Engineer: The antibody Fv covers part of FlbD, a flagellar protein from Bacillota: a strand, the loop after it and one face of a helix. Both antibody chains are numbered sequentially.

Target: MVELTNMNGVAFVLNSNLIETIELIPETKVTTTTGKYFLVKEKPEEIVQKVIVYNRKIFQNVIRTL

Starting design: VH: EVQLVESGGGLVQPDGSLRLSCAVSGYSISSSNRLNWIRQTPGKGLEWVASVYTDDNKEYNPSVKGRITISRDGSKNTFYLQMNSLRAEDTAVYYCAKLLGIKIGQPENVWGQGTLVTVSS VL: DIQLTQSPSSLSASVGDRVTITCRASKSITKNDANFLNWYQQKPGRAPKLLIYANIVLLSGVPSRFSGSGSGTHFTLTISSLQPEDFATYYCQQHYYYPYTFGQGTKVEIK

Folding the sequences together gives this model.
């Protein structure tokens, strides 16, 4: 789950597992595996960083539970 | 597989003009993709020259502003770099390169072989 | 314009060595913990090849011995155990500020 900001400045949360592609057009376009897309204010590098940070948190929680 | 092939380099006189081509195979350039032109000299290294986006927005290095124009022809699946008012400092190997679309963790990066432009004095 | 200064400009190393290359930016190129810095490898007579995107993502086919670290104005490329195919010139590149700029390069040679 990653928080993104639409072009109106409104925050929303996206399931990062659904992200298929991230492109510059020159806006940042996030396309999901379902074919839906979002235009967001975050740069592709920022989205990648958020996904990496979130995946580290999930991995830590799985290890503690086991 | 994506391939990029530059052509159109050569010897040109100062204040002359030259058009470089970047022929694309392996995808249609009508896709949502960015293309870059980058040049390299032995003394000054790598320098970004210009970019074009799928929506035809363009960006130029200020060092070439007003002298260089990037364009494309979808029917020939080819990008162009039109170079005018050429100067000695424009002597370089010119590459076209694609860094477009990121599948999570798998950015695409493809370069052509380069084409040499020599501006004689 | 953002100047990127690499250190060292050249180095000699043996197979198996740990190699560290630094890239210093004249202004921060980090935003929201994301680094707007790429690393390229170039062999003589060849085009540059992207190794690391955003100082953290290895491209497909790039061995895990390559890694990026750092943030802000100081970035490091590390090769944990140098291999014969790693002798090349390495460039950092920023794309946060217009115009996009490259470091001057670091040549890695056989000792």

Analyst: Every structure and binding outcome here is computed, not measured.

Engineer: Heavy D55 sits near the target's E27, and heavy G101 grazes I22 and E23. Is heavy D55S/G101I predicted to engage the target more strongly?

Analyst: Yes, more strongly, and this becomes the working design. S55 hydrogen-bonds to the I25 backbone, while I101 packs against I22 and bonds with it backbone to backbone. Relieved charge repulsion and added packing may both help.

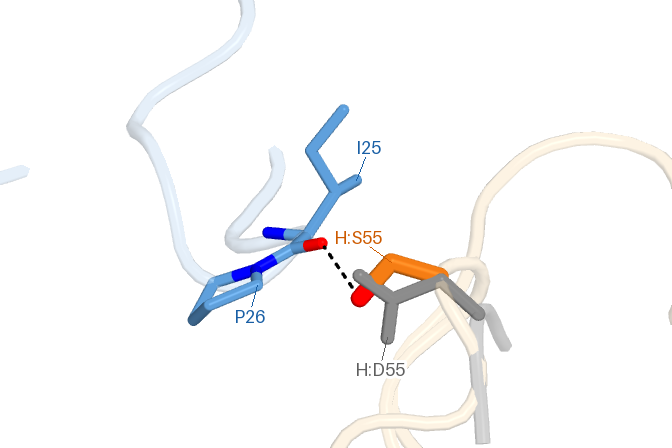
Heavy D55S beside target I25 and P26, with the old side chain gray, the new one orange and target residues blue. Each close-up shows one of several predicted models, with close polar atoms joined by dashes; the text follows the consensus of the predictions, so the two can differ.

Engineer: Consider heavy Y53K/I104T with light Y53D. Heavy Y53 rests on target L24, I25 and P26, and I104 on I19, I22, V48 and V51. Light Y53, a framework residue, contacts V48 and hydrogen-bonds to the E45 backbone. Does this raise, lower or preserve predicted binding?

Analyst: It lowers it sharply, leaving no reliable pose. Polar groups probably suit these hydrophobic patches poorly, and aspartate may repel E45.

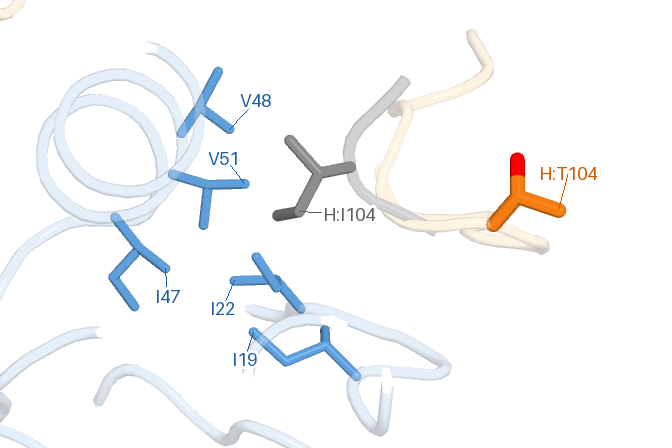
Heavy I104T with target I19, I22, V48 and V51.

Engineer: Light F36 lies against target K43 and E45. Does predicted binding get worse or better with light F36N/Y53M?

Analyst: Much worse, most likely, with no dependable placement. Two rings around E45 disappear together, so their separate costs are unknown.

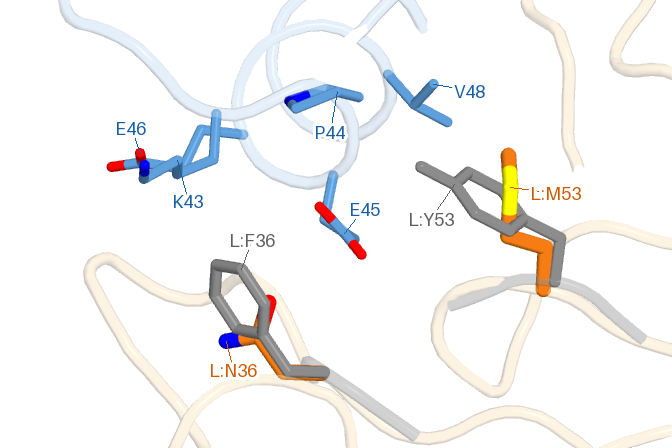
Light F36N/Y53M with target K43, E45 and V48.

Engineer: Heavy R34 brushes target L24, and heavy S55 holds the I25 backbone. Does heavy R34Y/S55P enhance modelled binding?

Analyst: No, it reduces it. Y34 still only brushes L24, and P55 makes no steady contact. Heavy T54 leaves I25, and heavy I101 and K103 lose backbone bonds to I22 and E20. Proline lacks serine's hydroxyl and may distort CDR-H2.

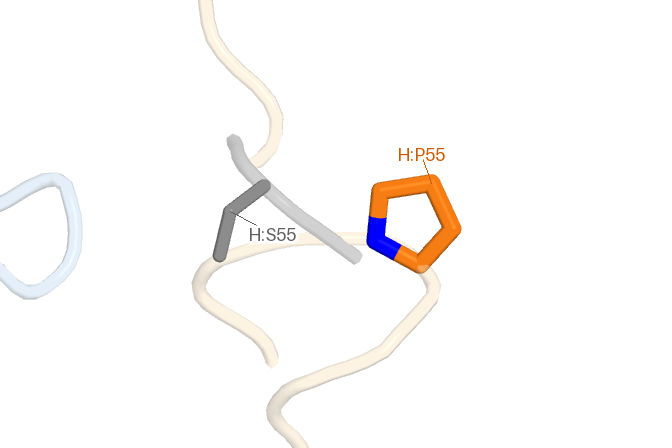
A close-up of heavy S55P.

Engineer: In the model, does heavy S55L with light F36W, again changing the contacts with target I25, K43 and E45, tighten or loosen the complex?

Analyst: It loosens it greatly, and the pose is uncertain. Leucine's side chain cannot hydrogen-bond, and tryptophan may be too large.

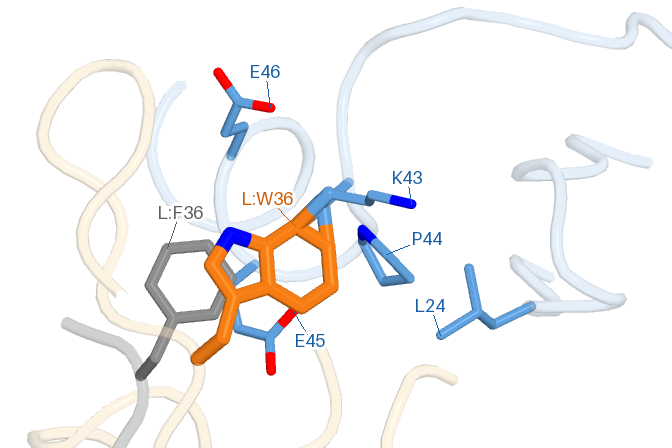
Light F36W with target K43, E45 and E46.

Engineer: Light A34 sits against target E45, E46 and Q49, and light H95 hydrogen-bonds to E45. Will light A34N/H95K strengthen predicted engagement?

Analyst: No, it is far weaker, without a trustworthy pose. Lysine might seem to suit glutamate, but its length, or asparagine's extra bulk, may not fit.

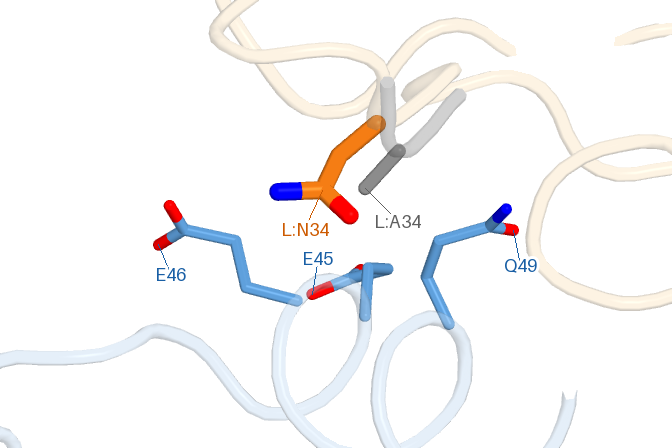
Light A34N with target E45, E46 and Q49.

Engineer: Consider heavy Y53W with light Y53H, replacing the tyrosines on the target's P26 loop and E45. What happens to predicted binding?

Analyst: It falls steeply, and no convincing pose emerges. Both replacements are aromatic, so a ring alone seems insufficient at one or both sites.

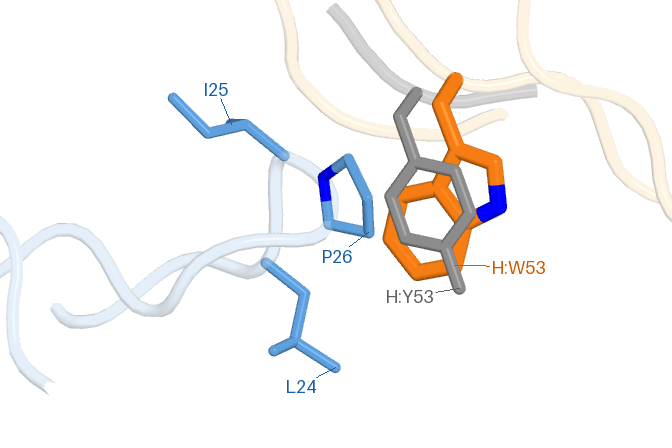
Heavy Y53W with target L24, I25 and P26.

Engineer: Heavy I104 lies between the target's strand and helix, and light A54 touches E45. Is heavy I104M with light A54N predicted to be worse or better?

Analyst: Far worse, most likely, with the placement unresolved. Methionine may miss isoleucine's branched fit, or asparagine may crowd E45.

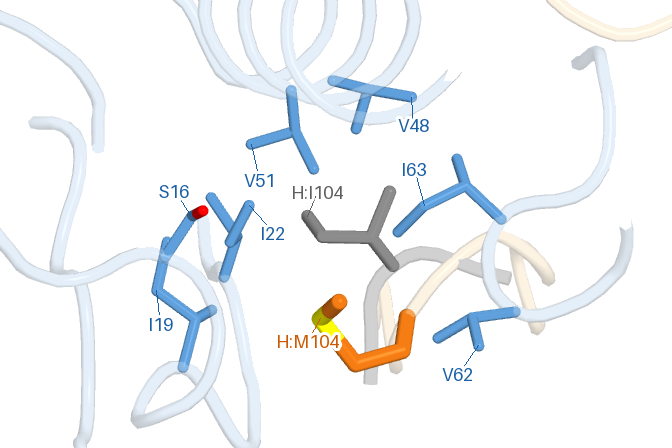
Heavy I104M with target I19, I22, V48 and V51.

Engineer: Heavy N33 skims target E23, while light Y53 contacts E45 and V48. Does heavy N33H with light Y53N enhance computed binding?

Analyst: No, it reduces it severely, giving no credible pose. I suspect the tyrosine, which has more contact to lose, but neither mutation is isolated.

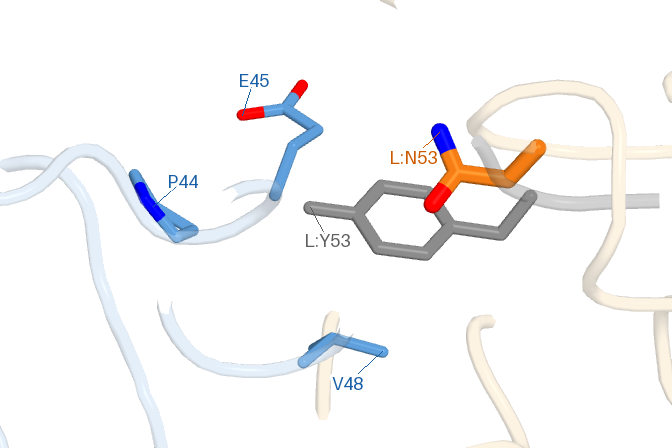
Light Y53N with target P44, E45 and V48.

Engineer: Heavy T54 leans on target I25, and light A34 on the helix. Does heavy T54I with light A34Y tighten or loosen the modelled complex?

Analyst: It loosens it drastically, and the binder finds no settled position. Both side chains grow, perhaps beyond the available room.

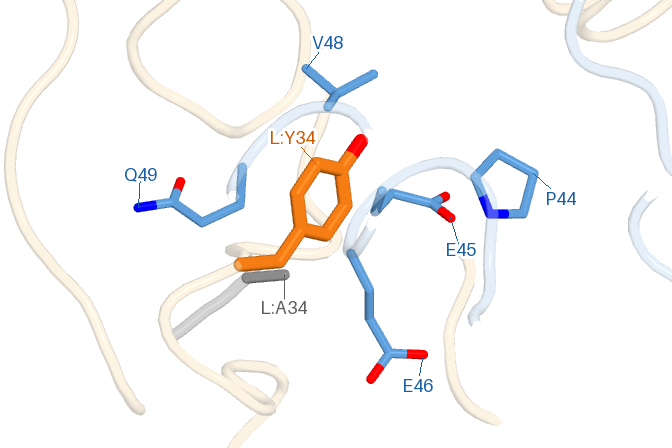
Light A34Y with target E45, E46 and Q49.

Engineer: Heavy N57 touches target P26, and heavy G105 has no steady partner. Will heavy N57Y/G105F engage more strongly in the prediction?

Analyst: Yes, more strongly, making it the working design. Y57 packs on P26, F105 reaches V51 and I52, and light D33 gains contact with Q49. The rings plausibly cover more hydrophobic surface, though their contributions cannot be separated.

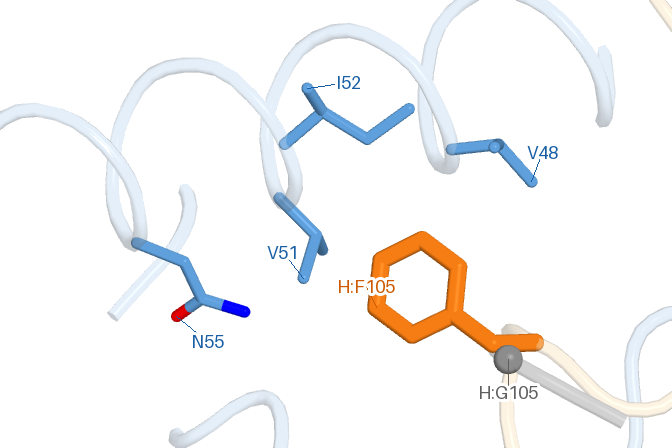
Heavy G105F with target V48, V51 and I52.

Engineer: Consider heavy S32G/N33G/N109I. S32 hydrogen-bonds to target E23 and K29, while N33 and N109 have no consistent contact. Where does predicted binding go?

Analyst: Far down. The glycines only graze E23, and I109 has no steady partner. Light Y96 gains contact with K43, but heavy S55, I101 and K103 lose their bonds to the target backbone. Adjacent glycines may leave CDR-H1 too flexible.

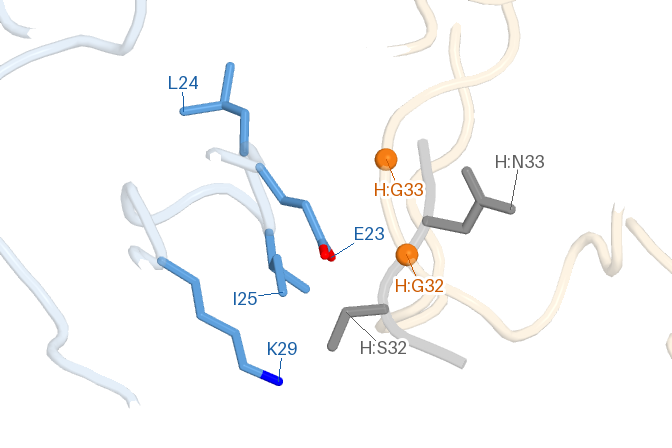
Heavy S32G/N33G with target E23, I25 and K29.

Engineer: Heavy S32 still bonds to target E23 and K29, heavy T54 touches I25, and light H95 bonds to E45. Does modelled binding get worse or better with heavy S32G/T54S and light H95T?

Analyst: Better, most likely, and this is now the working design. T95 keeps a hydrogen bond to E45, but G32 loses steady contact, S54 only grazes I25, and light D33 leaves Q49. The contacts don't explain the gain, though S32G is evidently tolerable in this combination.

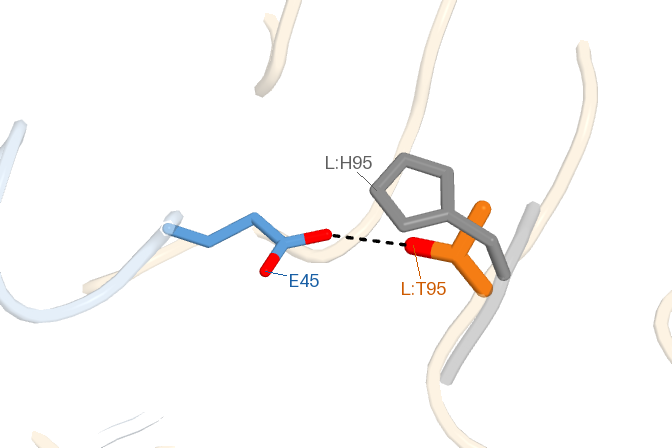
Light H95T with target E45.

Engineer: Heavy R34 has slight contact with target L24, as heavy K103 does with E20 and T21. Does heavy R34L/K103N enhance predicted binding?

Analyst: No, it reduces it. L34 remains marginal, and although N103 makes a backbone bond with E20, light Y53 loses its bond to E45. Removing positive charges near acidic residues may contribute.

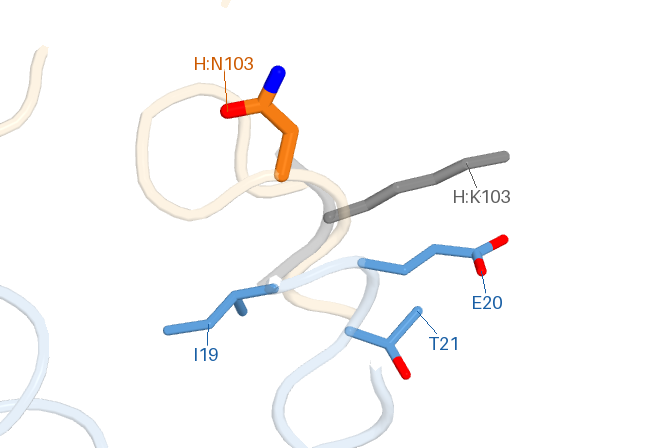
Heavy K103N with target I19, E20 and T21.

Engineer: Light Y53 bonds to the target's E45 backbone, and light V57 skims V48 and I52. Does light Y53I/V57T tighten or loosen the computed complex?

Analyst: It loosens it greatly, with no clear pose. Like the other replacements there, isoleucine probably cannot reproduce tyrosine's packing and far-reaching hydroxyl together.

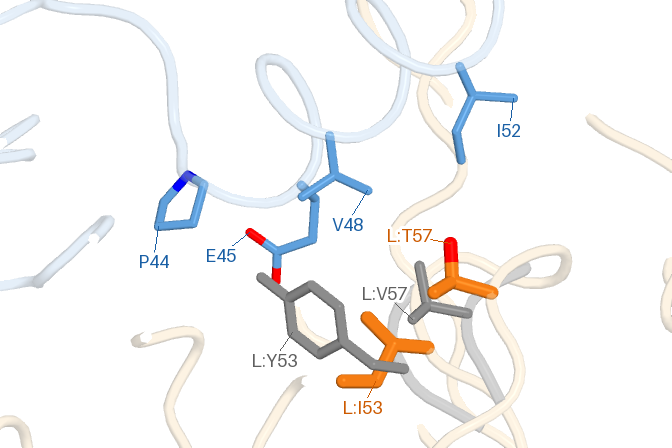
Light Y53I/V57T with target E45, V48 and I52.

Engineer: Which design comes out best overall?

Analyst: The one carrying heavy S32G/T54S/D55S/N57Y/G101I/G105F and light H95T. It is predicted to bind far better than the start, with moderate confidence in its interface.

Final design: VH: EVQLVESGGGLVQPDGSLRLSCAVSGYSISSGNRLNWIRQTPGKGLEWVASVYSSDYKEYNPSVKGRITISRDGSKNTFYLQMNSLRAEDTAVYYCAKLLIIKIFQPENVWGQGTLVTVSS VL: DIQLTQSPSSLSASVGDRVTITCRASKSITKNDANFLNWYQQKPGRAPKLLIYANIVLLSGVPSRFSGSGSGTHFTLTISSLQPEDFATYYCQQTYYYPYTFGQGTKVEIK

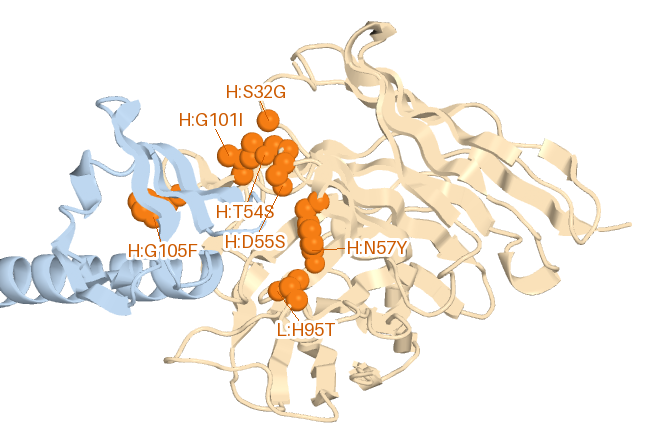
The final complex, with the target pale blue, the binder pale orange and side chains that differ from the start as orange spheres.

Engineer: What does this target want from a binder?

Analyst: On the target's L24 to P26 stretch, the predictions favor tyrosines at heavy 53 and 57, with serine at heavy 55 bonding to the I25 backbone. On the helix, they favor hydrophobic cover from heavy F105 on V51 and light I56 on I52. Around E45 and E46, they favor the rings of light F36 and Y53, small alanines at light 34 and 54, and hydrogen bonds from light N32 and T95.

Because mutations come in groups, single-position lessons are inferences. Still, the predictions argue against replacing either Y53 or heavy R34 or I104, enlarging those alanines, or putting an acid near target E27.